The target is a pyridoxamine 5'-phosphate oxidase family protein from Georgenia yuyongxinii: MSIKVEVAELGAAMAEHDFAYLLSPGQERPHVVALVPRLVGGELVLDSPGRSALALAGDHPAVTLVFPPRQASGFTLIVDGVVRAVDAESDSSGVPTLTVVPAHAILHRPAVRTS

The starting binder is a nanobody, numbered sequentially along its chain: QVQLVESGGGLVQPGGSLRLSCAASGFTSKFSQRAWFRQAPGKEREGVSWLNGLSGSTTYVDSVKDRFTISRHNANNTVYLQMNMLKPEDTAIYYCAAARILLLGKAPEDFDYWGQGTQVTVSS

A model of the two together, with the target as the first chain:
């Protein structure tokens, strides 16, 4: 089951989740790292995404963030976006960042059978 | 202070080769985007080649693809442009450029630092 989430409502959807996995396209399989995205001015700021995610972002800017549900019966928030900027050295915090422009979002729940 | 210094320009016959160098100093960032641009008389400055400082991947404008190769030395201090099979239309001032933050744009305004340029002339 999938429900479209408008990009303008992304903040409200994200508030129901604790963290995300960043999926970066790799050569054969995606690279995956867990992080806590911040929504700043309609863009997703990803602090300390790791060396591999930083290296992949410029060459493969189409990325996905998967926010798992807090509870097994909840929805997964899936956000597709495009990396706009890669900063391996932040002026204010000293941490690397990725900035992602969200393009598409859904709430998704698999068919679950009660055992 | 960031400084970029190009070298290796000169006069060459059509079909010849040149290797341009761009030495960078004063960088405090671990990585950047590095690029070569060129400007022919009466034309706007155009991109030639780009190197992603994070991944090492390279991109070329179609007109130089398979003839030019951008590369870098270890510590990412020096970037090269190997130019093979040179044509009269490659005649231009060649500039190296660098950016601290990698933006996906490849236009001149996306680069923070510029060298003074080196002349390449391809003539019989």
């Amino acid at each position: 089951m999938s429900i479209k989430v408008e990009v303008a409502e992304l903040g409200a959807a994200m508030a129901e989740h604790d963290f995300a996995y960043l999926l970066s396209p790799g050569q054969e399989r995606p690279h995956v790292v867990a992080l806590v995205p911040r929504l700043v001015g309609g863009e997703l700021v990803l602090d300390s995404p790791g060396r591999s995610a930083l290296a992949l972002a410029g060459d493969h800017p189409a990325v996905t963030l998967v926010f798992p549900p807090r509870q097994a019966s909840g929805f997964t928030l899936i956000v597709d976006g495009v990396v706009r900027a890669v900063d391996a050295e932040s002026d204010s915090s000293g941490v690397p960042t990725l900035t992602v422009v969200p393009a598409h979002a859904i709430l998704h729940r698999p068919a679950v059978r009660t055992s | 202070q960031v400084q970029l210094v190009e070298s290796g320009g000169g006069l060459v016959q059509p079909g010849g080769s040149l290797r341009l160098s761009c030495a960078a100093s004063g960088f405090t960032s671990k990585f950047s985007q590095r690029a070569w641009f060129r400007q022919a008389p009466g034309k706007e400055r155009e991109g030639v080649s780009w190197l992603n400082g994070l991944s090492g991947s390279t991109t070329y404008v179609d007109s130089v693809k398979d003839r030019f190769t951008i590369s870098r030395h270890n510590a990412n201090n020096t970037v090269y442009l190997q130019m093979n099979m040179l044509k009269p239309e490659d005649t231009a001032i060649y500039y190296c450029a660098a950016a601290r933050i990698l933006l996906l744009g490849k236009a001149p305004e996306d680069f923070d630092y510029w060298g003074q340029g080196t002349q390449v002339t391809v003539s019989s």

The site comprises a helical stretch from Leu54 to Asp59, the nearby Pro61, a strand from Val83 to Asp87, and a loop from Ala88 to Asp91. All structures and binding changes here are computed predictions, with none measured in the lab.

In the binder's CDR2, Asn52, Ser55 and Ser57 hydrogen-bond to target Asp59, while Ser55 also touches Ala55 and Leu54 rests on Val86. In CDR3, Arg100 forms salt bridges with target Asp87 and Asp91, and residues 101 to 104 lie along the strand. Each variant is built on and compared with the template, the best design so far. Edited residues are always the binder's.

## Variant 1: positions 31, 103 and 104

Were the binder to take on phenylalanine 31 to alanine, leucine 103 to valine and leucine 104 to glycine, the predicted result would be a large loss of binding. In the template, Phe31 has no steady contact, Leu103 covers target Ala85, and Leu104 covers Pro61 and Val83. The variant has no reliable pose. Lost hydrophobic surface is a plausible cause, though the edits cannot be separated.

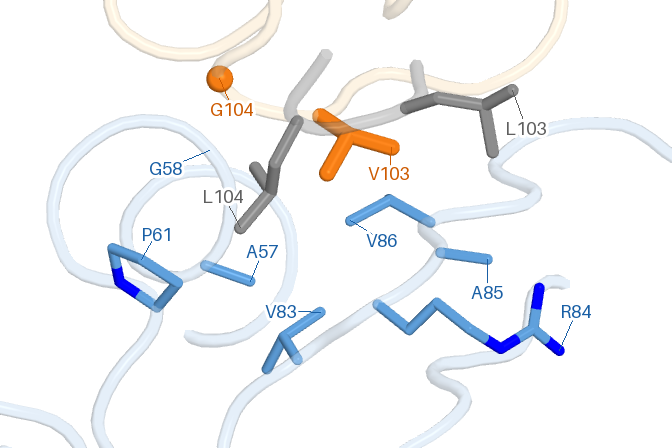
Leucine 104 to glycine and leucine 103 to valine near target Pro61, Val83 and Ala85, with old side chains gray, new ones orange and target residues blue. These views use one predicted model apiece and draw its polar contacts as dashes; some don't hold up in repeat predictions, and the text doesn't count them.

## Variant 2: positions 31 and 55

Let's talk about phenylalanine 31 to leucine with serine 55 to tyrosine. The pair is predicted to hurt binding badly, leaving the pose uncertain. Ser55 fits against target Ala55 while bonding to Asp59, and a bulky ring may be unable to do both, although either edit could contribute.

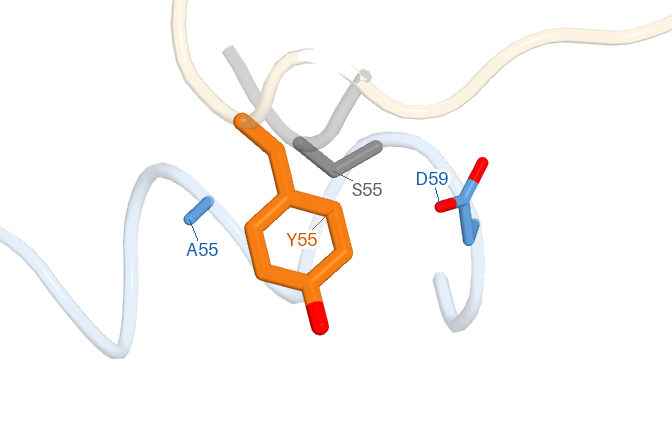
Serine 55 to tyrosine beside target Ala55 and Asp59.

## Variant 3: position 54

Leucine 54 to methionine appears detrimental to predicted binding. Leucine sits against target Val86, whereas methionine yields no trustworthy pose. Both are hydrophobic, so shape may matter: a slender, flexible chain could fill this spot less well.

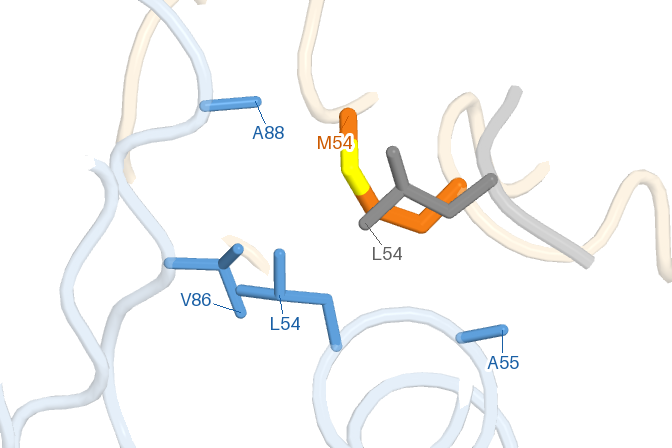
Leucine 54 to methionine near target Leu54, Ala55, Val86 and Ala88.

## Variant 4: position 54

Were the binder to take on leucine 54 to alanine, the expected result would be a steep loss of binding. No dependable pose emerges. A lone methyl group probably cannot reach target Val86, which suggests that this position needs hydrophobic bulk.

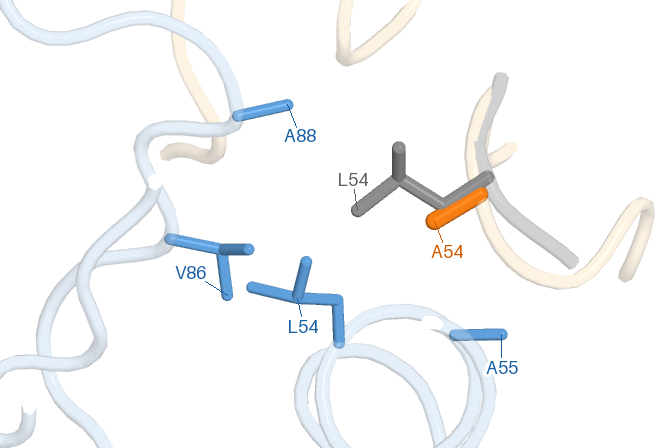
Leucine 54 to alanine, overlaid on the template's pose, near target Leu54, Val86 and Ala88.

## Variant 5: position 52

Let's talk about asparagine 52 to aspartate. It greatly hurts predicted binding, and the variant cannot be placed with confidence. Asparagine's amide can donate a hydrogen bond to target Asp59. Aspartate is similar in size, but lacks that donor and probably repels the target's carboxylate.

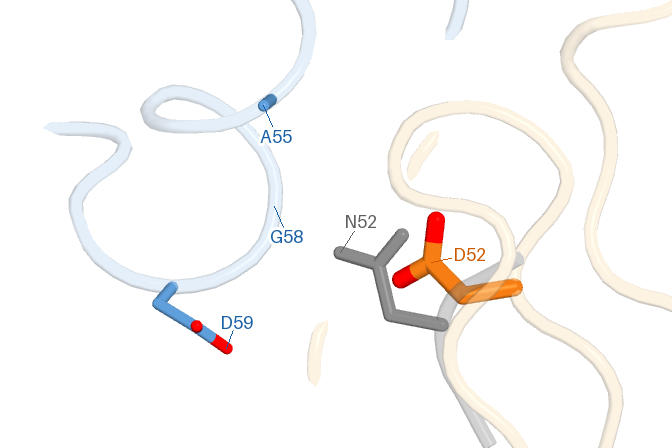
Asparagine 52 to aspartate near target Ala55, Gly58 and Asp59.

## Variant 6: positions 101 and 104

Isoleucine 101 to threonine with leucine 104 to proline appears highly detrimental to predicted binding. Ile101 lies against target Ala85 and Asp87, and Leu104 against Pro61 and Val83, but the variant's pose is unresolved. Threonine is smaller and more polar, and proline constrains the backbone, so either could disturb the fit along the strand.

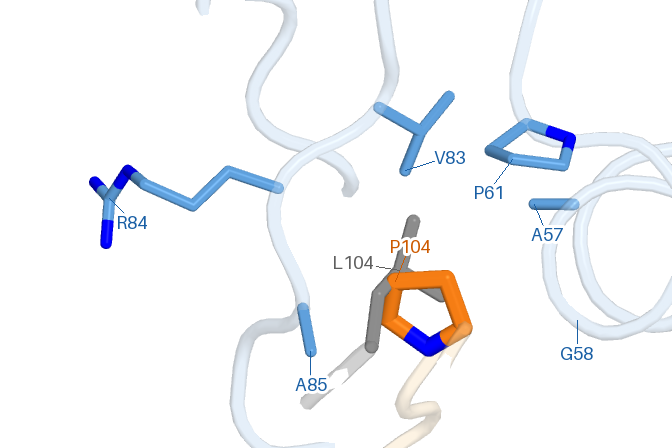
Leucine 104 to proline near target Pro61, Val83 and Arg84.

## Variant 7: position 28

Were the binder to take on threonine 28 to isoleucine, the computed result would be a large loss of binding. Thr28, in CDR1, has no steady target contact, yet the variant lacks a convincing pose. The contacts do not explain this.

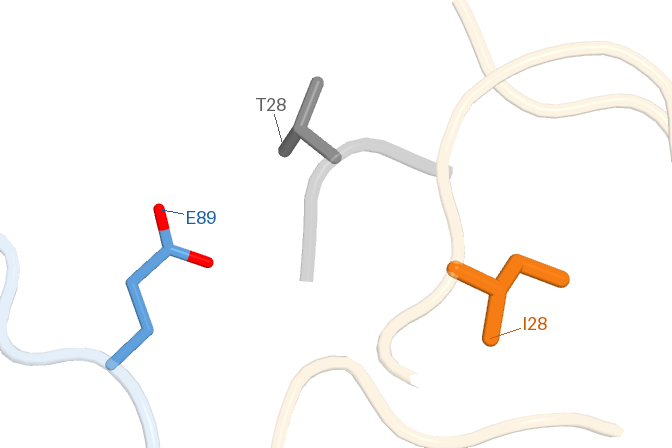
Threonine 28 to isoleucine, overlaid on the template's pose, near target Glu89.

## Variant 8: positions 103 and 105

Let's talk about leucine 103 to tyrosine with glycine 105 to aspartate. Together they are predicted to help binding, and both enter the template. Tyr103 covers target Ala85 as leucine did, perhaps benefiting from a broader face, while position 105 has no steady contact before or after. Elsewhere, binder Ser32 gains a hydrogen bond to the Ala88 backbone, and binder Leu54 trades Val86 for the target's own Leu54. Neither edit can be credited alone.

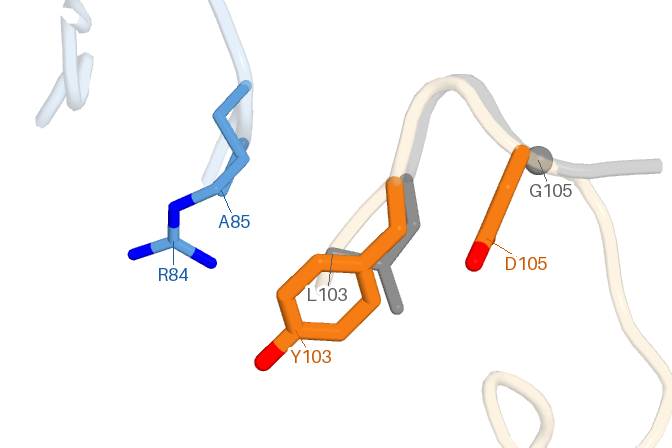
Leucine 103 to tyrosine and glycine 105 to aspartate near target Arg84 and Ala85.

## Variant 9: position 102

Leucine 102 to tyrosine appears detrimental to predicted binding. Like leucine, tyrosine touches target Val86 and shares a backbone hydrogen bond with it. The ring also reaches Gly58, but binder Ser55 loses contact with Ala55. The extra bulk may nudge CDR2 away from the helix.

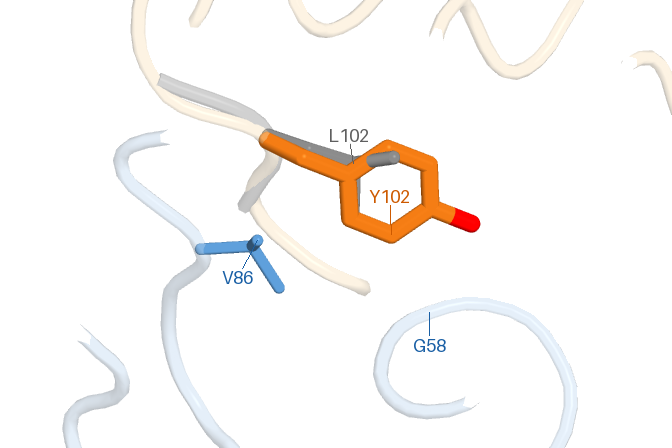
Leucine 102 to tyrosine beside target Gly58 and Val86.

## Variant 10: position 55

Were the binder to take on serine 55 to glycine, the predicted result would be a severe loss of binding, with no reliable pose. Glycine removes the side chain that meets target Ala55 and Asp59, and makes the loop more flexible. Being small is evidently not enough, and serine's hydroxyl likely matters.

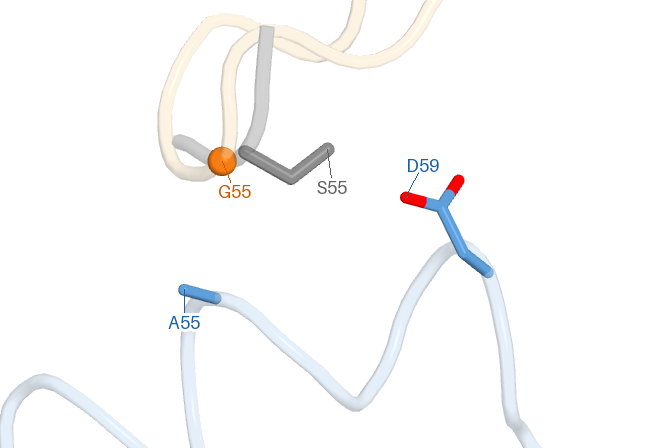
Serine 55 to glycine beside target Ala55 and Asp59.

## Variant 11: position 33

Let's talk about glutamine 33 to alanine. It helps predicted binding and joins the template. Neither residue steadily touches the target. However, binder Leu54 regains Val86 and Leu104 now rests on Val83, while Ser32 loses its bond to Ala88. The effect is presumably indirect, with the smaller side chain letting neighboring loops settle.

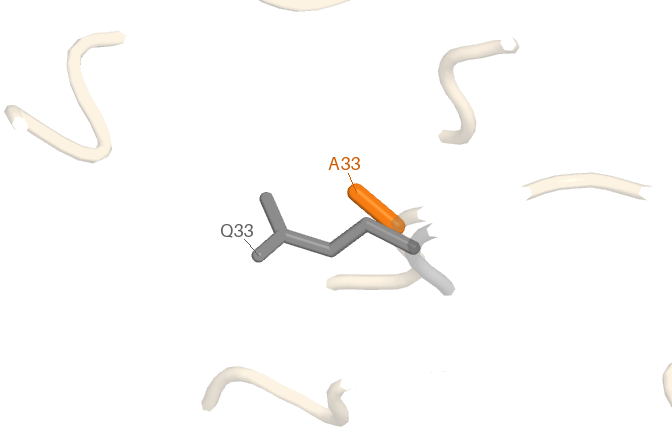
Glutamine 33 to alanine, with no target residue close enough to draw.

## Variant 12: positions 31, 54 and 104

The combination of phenylalanine 31 to leucine, leucine 54 to phenylalanine and leucine 104 to isoleucine appears beneficial to predicted binding, and all three are kept. Position 31 still has no steady contact. By this stage binder Leu54 touches target Val86 and Ala88, and Phe54 adds target Leu54 and Asp87. Ile104 retains leucine's contacts with Gly58, Pro61 and Val83 and its backbone hydrogen bond to Arg84, and now nestles against Arg84 too. Binder Lys30 also gains packing and a salt bridge with Glu89.

Fuller hydrophobic coverage may explain the gain, but no edit is isolated. Since Leu31 is tolerated here, Tyr55 becomes the likelier cause in variant 2.

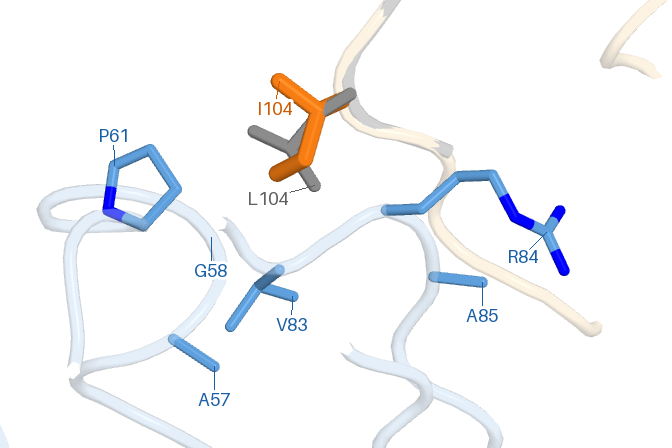
Leucine 104 to isoleucine near target Gly58, Pro61, Val83 and Arg84.

## Variant 13: positions 55 and 103

Were the binder to take on serine 55 to tyrosine and tyrosine 103 to aspartate, the expected result would be a large loss of binding. The pose is again uncertain. Tyrosine may crowd the spot where serine meets target Ala55 and Asp59, while aspartate replaces the ring over Ala85 with a charge ill suited to a methyl group. Both could contribute.

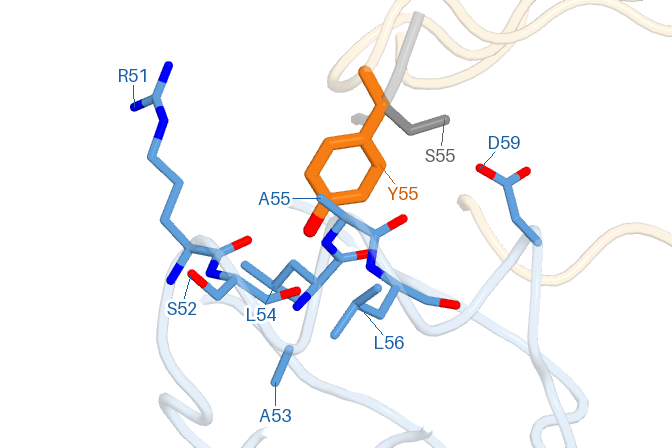
Serine 55 to tyrosine, overlaid on the template's pose, near target Leu54, Ala55 and Asp59.

## Variant 14: position 110

Let's talk about aspartate 110 to asparagine. It is predicted to help binding and is carried forward. Neither residue has a steady target contact, and binder Lys30 loses its packing against Glu89, so the contacts offer no explanation. Shedding a negative charge may suit this acidic site.

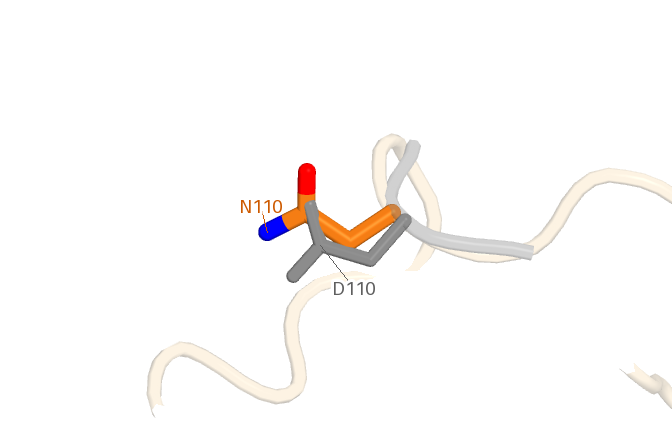
Aspartate 110 to asparagine, with no target residue close enough to draw.

## Variant 15: positions 55 and 100

Serine 55 to aspartate with arginine 100 to asparagine appears strongly detrimental to predicted binding, and no credible pose results. Aspartate puts a negative charge where serine bonded to target Asp59. Short, neutral asparagine cannot reproduce arginine's salt bridges with Asp87 and Asp91. Either change might be enough.

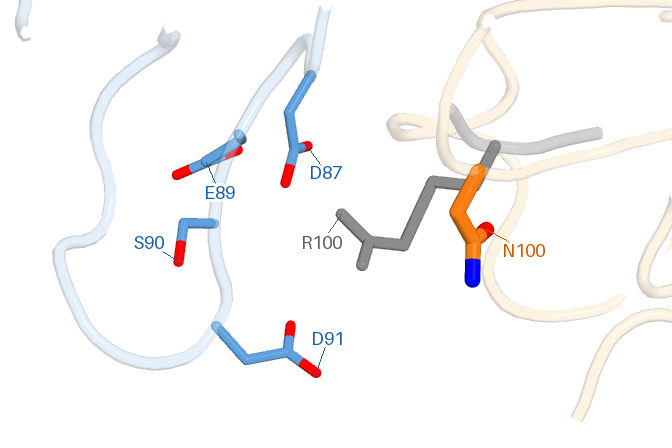
Arginine 100 to asparagine near target Asp87, Glu89 and Asp91.

## Variant 16: positions 100, 101 and 104

Were the binder to take on arginine 100 to tyrosine, isoleucine 101 to valine and isoleucine 104 to tyrosine, the computed result would be a large loss of binding. Tyr100 only grazes target Asp87 and Ala88, giving up both salt bridges and arginine's hydrogen bond to the Glu89 backbone. Val101 still touches Asp87. Tyr104 keeps Pro61 and the backbone bond to Arg84, but no longer rests against Gly58, Val83 or Arg84. Binder Leu102 also loses its packing with Val86. Lost charge pairing and poorer packing probably both matter.

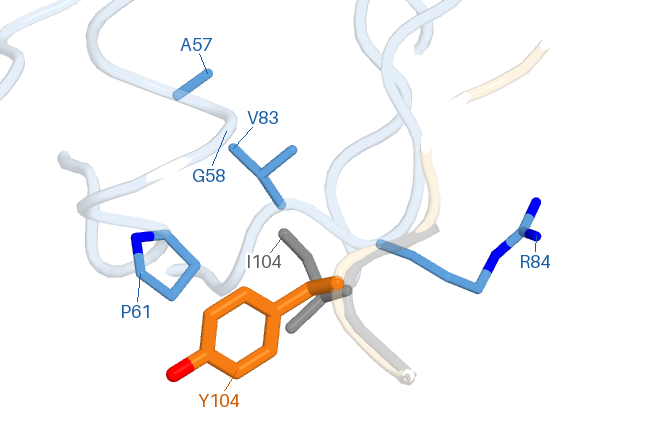
Isoleucine 104 to tyrosine near target Gly58, Pro61, Val83 and Arg84.

## The final design

The best design overall is variant 14: QVQLVESGGGLVQPGGSLRLSCAASGFTSKLSARAWFRQAPGKEREGVSWLNGFSGSTTYVDSVKDRFTISRHNANNTVYLQMNMLKPEDTAIYYCAAARILYIDKAPENFDYWGQGTQVTVSS

It carries Leu31, Ala33, Phe54, Tyr103, Ile104, Asp105 and Asn110. It has a confidently modelled interface and is predicted to bind far better than the starting nanobody.

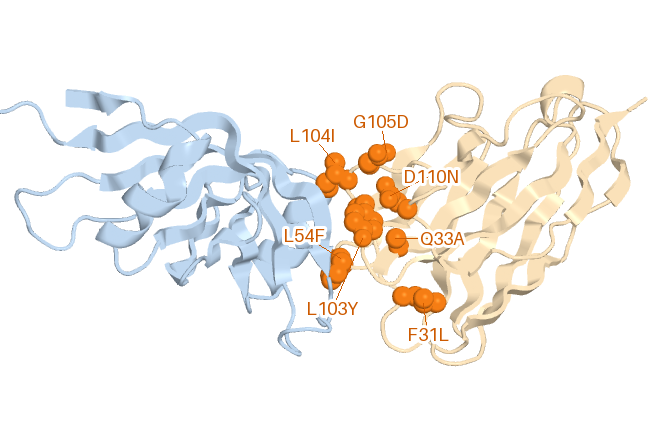
The final complex, with the target pale blue, the binder pale orange and side chains that differ from the start as orange spheres.

## What this target wants

The predictions favor polar groups at both acidic ends of the site. Binder Asn52, Ser55 and Ser57 provide compact, neutral hydrogen-bond donors for target Asp59. Arg100 supplies a long, positive side chain for Asp87 and Asp91, though it is never edited alone.

Between them, the predictions favor closely fitting, largely hydrophobic side chains: Phe54 over target Leu54, Val86 and Ala88, Ile101 against Asp87, Leu102 on Val86, Tyr103 on Ala85, and Ile104 across Gly58, Pro61 and Val83. Binder residues 102 and 104 also pair with the target strand through their backbones. Away from the contacts, Ala33 and Asn110 are favored.

The predictions argue against negative charge beside target Asp59, any tested replacement of binder Ser55 or Arg100, alanine or methionine at 54, tyrosine at 102 and isoleucine at 28. Glycine, proline and tyrosine at 104 also look unfavorable, although each comes with other edits.